Side-chain substitutions in a minibinder against a Nocardia ParB domain protein

The starting design was a 91-residue minibinder that laid its second and third helices, and the loop between them, against a ParB N-terminal domain-containing protein from Nocardia. All structures and binding effects described here were predicted rather than measured, and may be mistaken.

Target sequence: MQTVAERTEYLVETVTGVNPVHEVQDHAKLAILTESMREHGWQGPPLVIDGDQAITGAHRFAAAENLRGDGIDIRFPVVQVAALADEYGIGWPEIRAEHTEYDSYIELIDRLPADVVDYFGLDLH

Starting binder sequence: SSFSKMLSKEEAKERFKDYKAAVDSIIERLEKSGASESALKRARKLREALTEMLNQFDEEDDYGYYDSDNPDLPPIIENLIEKLEEVLEKQ

In silico complex, binder last:
């Protein structure tokens, strides 16, 4: 039995930049994550992205940017949302054609297995 | 485990207070031992973050629908404290 991490590992790409989901507001959480990343490098699952646009991981991206500002080159793993959908037999082009951008991500998340949603942090609440 | 998830907000807040007390003690000891500015800066940043978390402990998560990047902070904080204690042992 493959874990979600094992099954999706071949989809992972390494990048140096994305457009973040949003501005980070919890600066205490950001500071803690920045220091943890300084000690251990990237931790946790790949970011899920759509083209250059991240849909997860605002705090981890901001932590990587903090470290880059300190001269530490952080490259981070990503998975394209279309590739993830394809891995689980979900017709992403059809979803995109039928929904606004925001609603298309909600629809994808509704169709993905719960363990995949949990692993990638795709909870939209 | 499900046992650790039974902590109330008040019990969790006391745990973060204990983390801050440990970091306060570490900073005092690093200052007395003449530790590097890098070690002191890291310890002071952790103290600052814990202080802010204690001030915000009751606030709801207000991040957007795509941002569920909310790792379990106690193990991360405990690891950072452990690393600072290792620095003290090398003084």
């Amino acid at each position: 039995m493959q874990t979600v991490a094992e099954r999706t590992e071949y989809l992972v790409e390494t990048v140096t930049g994305v457009n973040p989901v949003h501005e980070v507001q919890d600066h205490a959480k950001l500071a803690i994550l920045t220091e943890s990343m300084r000690e251990h490098g990237w931790q946790g699952p790949p970011l899920v992205i759509d083209g250059d646009q991240a849909i997860t991981g605002a705090h981890r991206f901001a932590a990587a940017e903090n470290l880059r500002g300190d001269g530490i080159d952080i490259r981070f793993p990503v998975v394209q949302v279309a590739a993830l959908a394809d891995e689980y037999g979900i017709g992403w082009p059809e979803i995109r054609a039928e929904h606004t951008e925001y609603d298309s991500y909600i629809e994808l998340i509704d169709r993905l297995p719960a363990d995949v949603v949990d692993y990638f942090g795709l909870d939209l609440h | 485990s499900s046992f650790s998830k039974m902590l109330s907000k008040e019990e969790a807040k006391e745990r973060f207070k204990d983390y801050k007390a440990a970091v306060d003690s570490i900073i005092e000891r690093l200052e007395k031992s003449g530790a590097s500015e890098s070690a002191l800066k890291r310890a002071r940043k952790l103290r600052e973050a814990l202080t802010e978390m204690l001030n915000q402990f009751d606030e709801e998560d207000d991040y957007g629908y795509y941002d569920s990047d909310n790792p379990d902070l106690p193990p991360i904080i405990e690891n950072l404290i452990e690393k600072l204690e290792e620095v003290l042992e090398k003084q």

Binder residues A49, M53 and I77 gathered around I32 on a target helix, and L80 lay against target E35. From the binder's loop, D67 hydrogen-bonded to target H22 and H59, while S68 and D69 bonded to the target's backbone. Each mutant was compared with the baseline, the best design up to that point. Below, target residues are labelled as such, and all others are the binder's.

The first mutant combined M53L, D67Y and I76E. M53 had rested on target A28 and I32, D67 had bonded to the histidines, and I76 had grazed target I32, L33 and S36. Together the substitutions weakened the predicted interaction and were dropped. No reliable pose emerged. Lost hydrogen bonds or a charge beside nonpolar side chains could have been responsible.

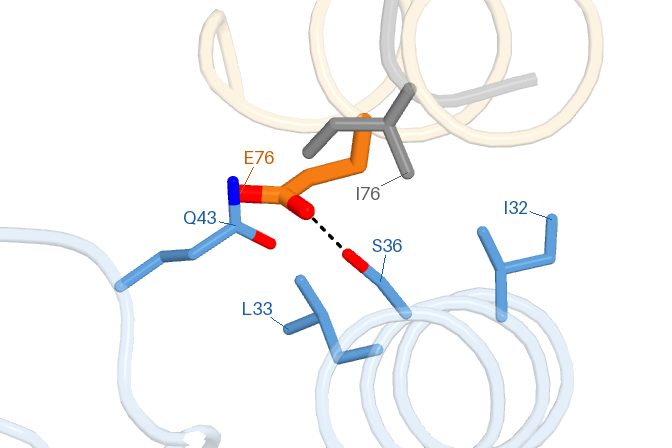
I76E near target I32, L33, S36 and Q43, with the old side chain gray, the new one orange and target residues blue. Each close-up shows one of several predicted models, with close polar atoms joined by dashes; the discussion ignores those that don't recur across predictions.

M53I was next paired with S68D, which replaced a serine that touched target D123 and bonded to the backbone of target G121. Predicted engagement improved, and this mutant became the baseline. In a shifted pose, I53 touched target A28, D68 bonded to the backbone of target A58, D67 formed a salt bridge with target K29, and K83 met target E39. An aspartate may have suited the nearby backbone amides, although neither substitution was tested alone.

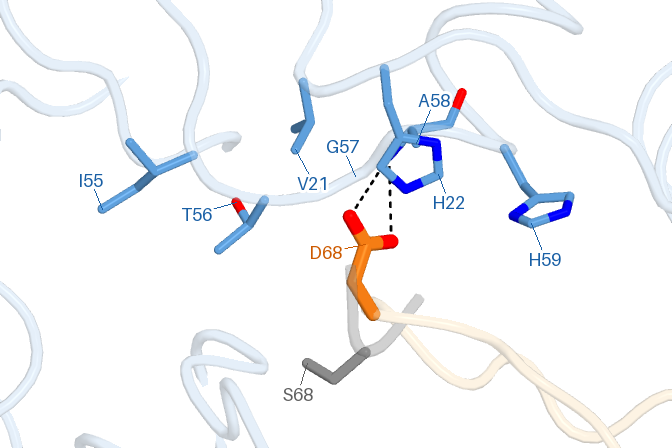
S68D beside target T56, G57, A58 and H59.

I76A and I77T shortened two residues of the third helix, the first only brushing the target and the second lying on target I32. With both introduced, predicted affinity fell, and the baseline stood. T77 scarcely reached target I32. As the pose moved, D72 paired with target R60, but the bridge from D67 to target K29 broke. Poorer nonpolar packing was a likely cause.

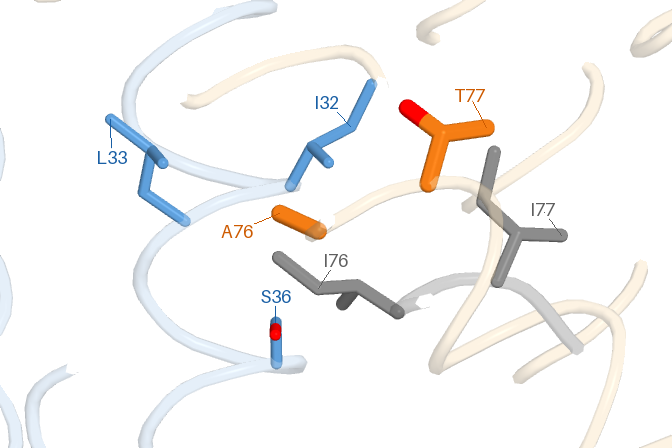
I76A and I77T facing target I32, L33 and S36.

I77T was then made alone, again altering the side chain that met target I32. In the model it left the binder far worse at binding, with no dependable pose, and was discarded. Threonine is branched like isoleucine but smaller and polar, which suggested that nonpolar bulk mattered here.

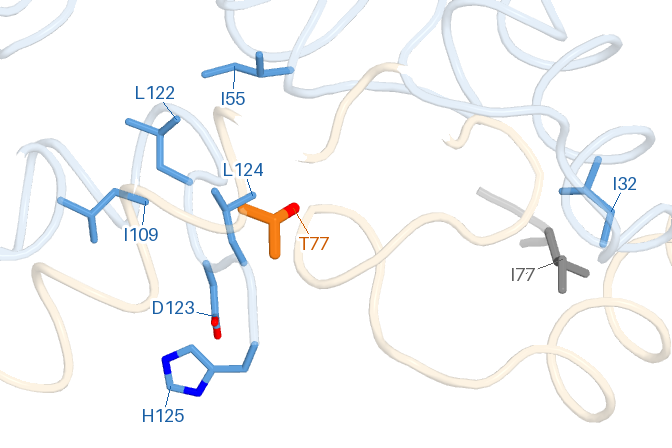
I77T, laid onto the earlier design's pose, with target residues including I32 and L124.

Another mutant joined I77T to L50I, in the second helix, where L50 had made no lasting target contact. The pair brought a steep decline in predicted binding and was rejected. The pose was again uncertain, and the threonine alone could have accounted for the result.

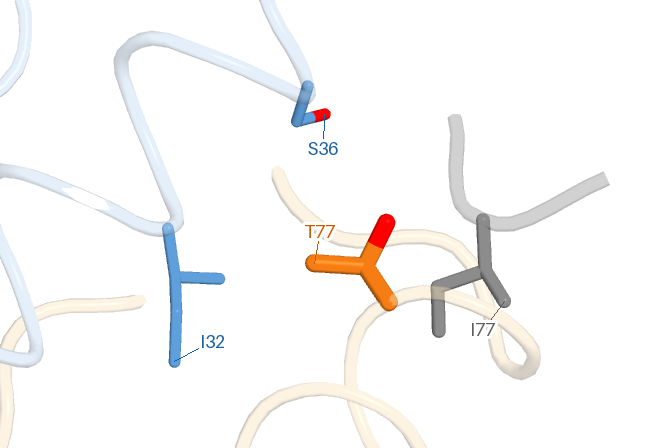
I77T near target I32 and S36.

Y66S removed a loop tyrosine that lay against target H22. It left the predicted interaction about the same and was not adopted. The serine skimmed target D26 and K29, and D67 lost its salt bridge. The aromatic ring appeared dispensable in this pose.

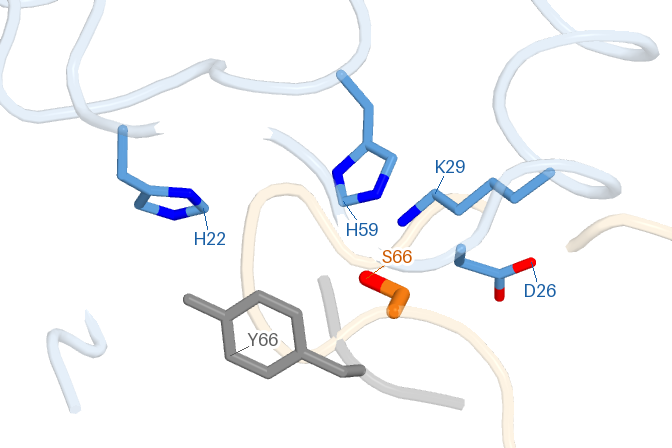
Y66S among target H22, D26, K29 and H59.

A49M, D67P and L73I came together. A49 had sat against target A28 and I32, D67 had paired with target K29, and L73 had leaned on the same lysine. Predicted engagement was greatly reduced, so the baseline remained. No credible pose was found. Methionine may have crowded a space suited to alanine, and proline removed a charge while constraining the loop, but these effects could not be separated.

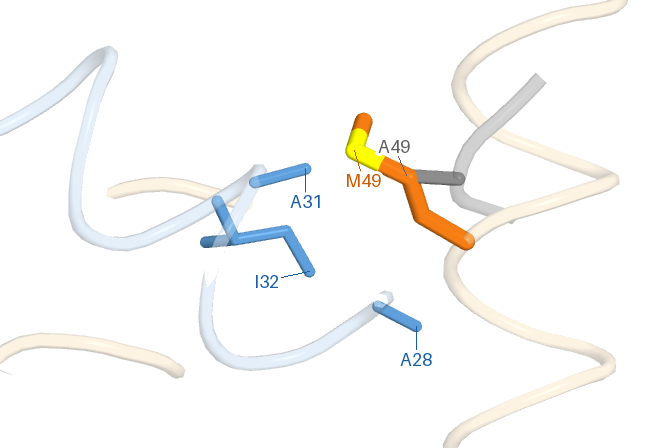
A49M opposite target A28, A31 and I32.

L80H exchanged the third-helix leucine that rested on target E35. With histidine introduced, predicted affinity fell sharply, and the mutant was set aside. Its placement was unresolved. A rigid, polar ring probably could not reproduce the fit of leucine against the target helix.

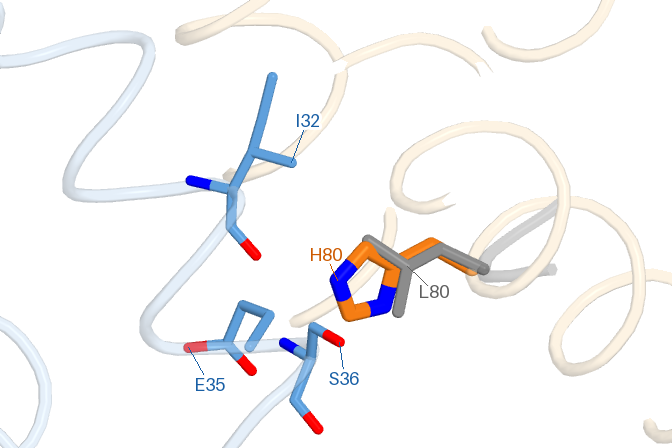
L80H, laid onto the earlier design's pose, beside target I32, E35 and S36.

The next mutant carried N55R, Y65T and I76A. Neither N55 nor Y65 had consistently touched the target, and I76 had done so only lightly. In the model the binder bound better, and all three were kept. The substituted positions gained no contacts, but the pose shifted, bringing L46 onto target I32, L73 onto target L33 and D72 into a salt bridge with target R60, while P71 left target L33. Alanine may have let the helices settle differently, though its contribution was not isolated.

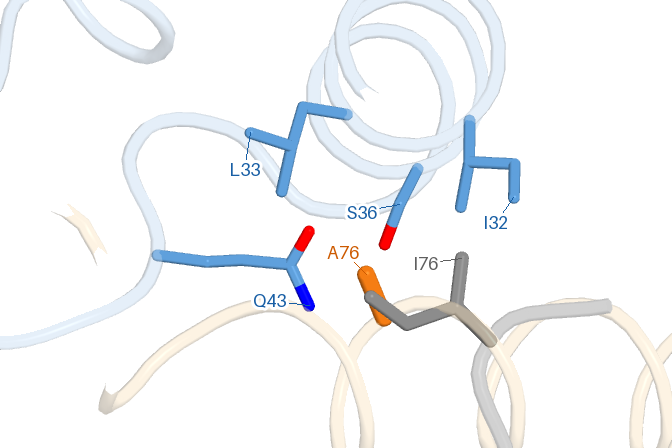
I76A with target I32, L33, S36 and Q43.

L73A shortened a leucine that now spanned target K29, I32 and L33. It produced a decline in predicted binding and was not retained. Alanine only just reached target L33, and D67 moved close to the like-charged target D26. Leucine had presumably filled the space between the target's nonpolar side chains and the stem of its lysine.

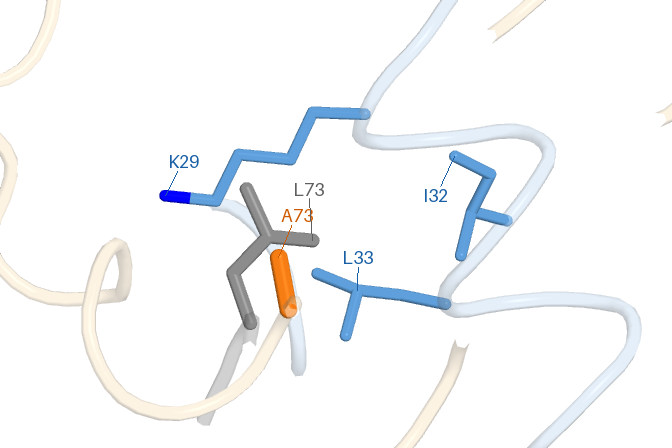
L73A facing target K29, I32 and L33.

L80S replaced the leucine lying across target E35 and S36. It greatly weakened the predicted interaction and was dropped. No trustworthy pose remained. Since a small polar residue and a large one had both fared poorly, this position seemed to need an aliphatic side chain despite its polar neighbours.

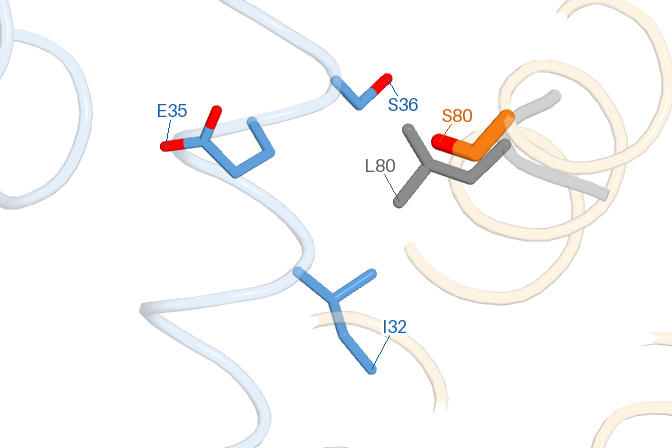
L80S near target I32, E35 and S36.

D72Q neutralised the aspartate that formed a salt bridge with target R60. Predicted engagement improved greatly, giving a new baseline. Q72 lay against the arginine, while D68 gained a salt bridge to it, a hydrogen bond to the backbone of target G57 and contact with target G121. I53 left target A28. Removing one of several neighbouring negative charges may have let the loop engage the arginine more fully, so a salt bridge was not necessarily worth preserving.

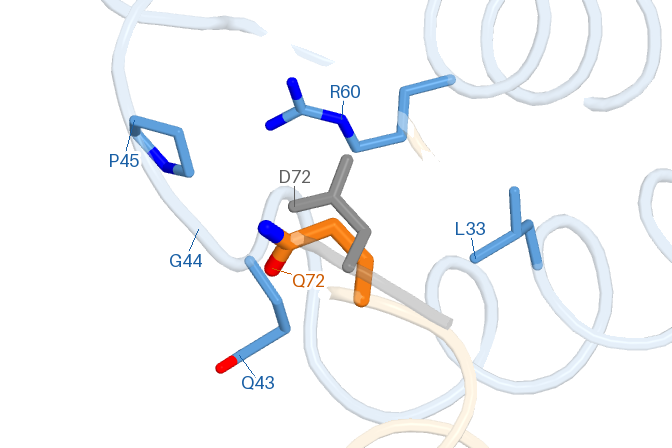
D72Q with target R60, L33, Q43, G44 and P45.

Y66M and D69P both altered the loop. Y66 had brushed target D123 and L124, whereas D69 had bonded to target H59 and the backbone from target A58 to R60, and formed a salt bridge with that arginine. With both introduced, predicted affinity dropped steeply, and neither was kept. The model gave no secure pose. Proline cannot supply those side-chain bonds, which made it the likelier cause.

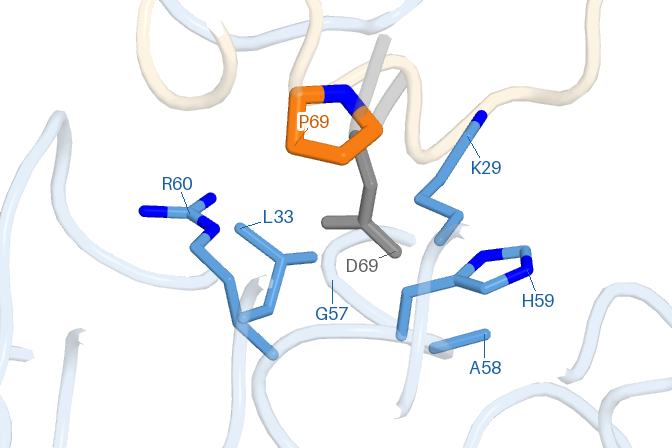
D69P beside target G57, A58, H59 and R60.

F57M changed a second-helix residue with no regular target contact, and the accompanying N79V changed one that rested on target H40. In the model the pair left the binder better at binding and entered the baseline. V79 stayed on the histidine, I53 returned to target A28, and the backbone of A76 bonded to target S36. Valine may have offered the ring a better nonpolar surface, but an indirect effect of M57 was also possible.

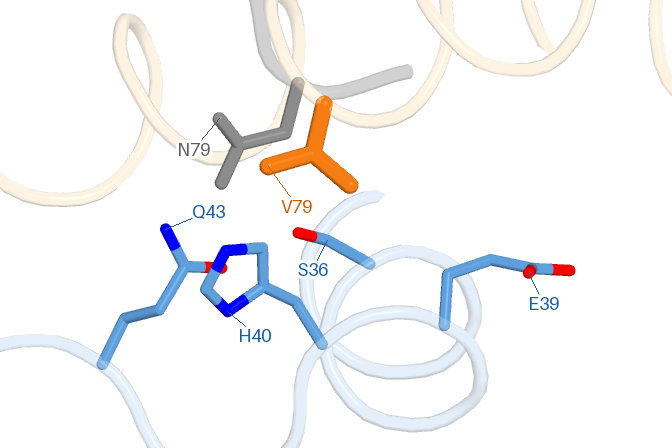
N79V near target S36, E39, H40 and Q43.

M6P, V23A and G64M all fell at positions without persistent target contacts. They brought no appreciable shift in predicted binding, and the baseline was unchanged. The new residues also stayed clear of the target, which probably explained the result, although Y66 lost contact with target H125.

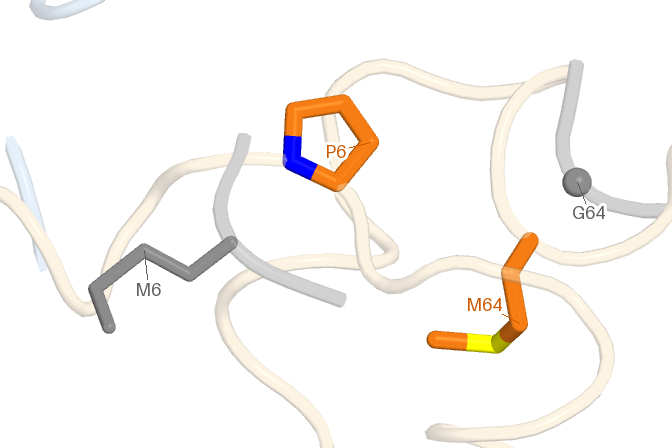
M6P and G64M, with the old binder laid onto the new pose and no target residue close enough to be drawn.

I77T, V79N and K83S altered third-helix residues that lay on target I32, H40 and E39, respectively. The combination severely weakened the predicted interaction and was rejected. No convincing pose was obtained. I77T had been damaging alone, so little could be inferred about its companions.

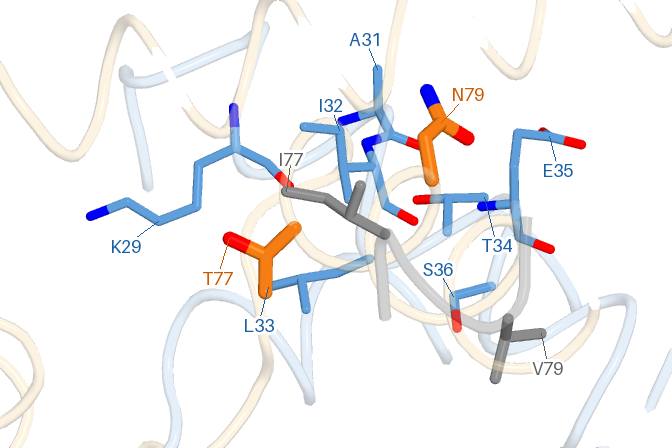
V79N and I77T, laid onto the earlier design's pose, with target residues including I32, E35 and S36.

The best design therefore carried M53I, N55R, F57M, Y65T, S68D, D72Q, I76A and N79V. It was predicted to bind far better than the starting design, with a confidently modelled interface.

Final binder sequence: SSFSKMLSKEEAKERFKDYKAAVDSIIERLEKSGASESALKRARKLREALTEILRQMDEEDDYGTYDDDNPQLPPAIEVLIEKLEEVLEKQ

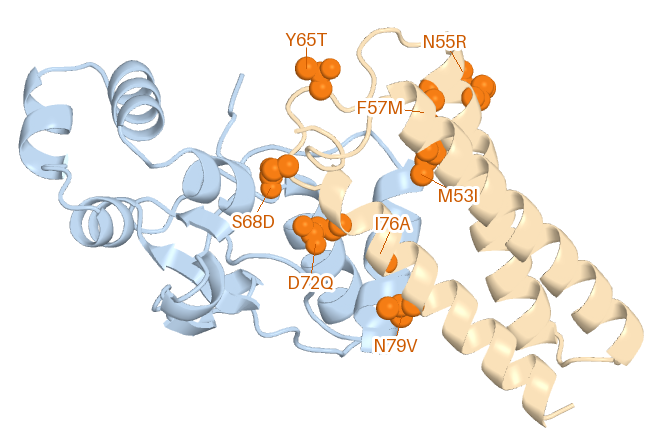
The final complex, with the target pale blue, the binder pale orange and side chains that differ from the start as orange spheres.

The predictions favored a nonpolar face around target I32, supplied by L46, A49, L73, I77 and L80, with the clearest evidence for bulky aliphatic residues at 73, 77 and 80. They also favored an acidic loop, with D67 at target K29 and D68 and D69 at the backbone and arginine of target G57 to R60, beside a neutral glutamine at 72. Alanine at 76 and valine at 79 suited the model, although both were adopted alongside other substitutions. The changes to avoid were smaller or polar residues at the main packing positions, a negative charge at 72 and, less certainly, proline in place of D67 or D69.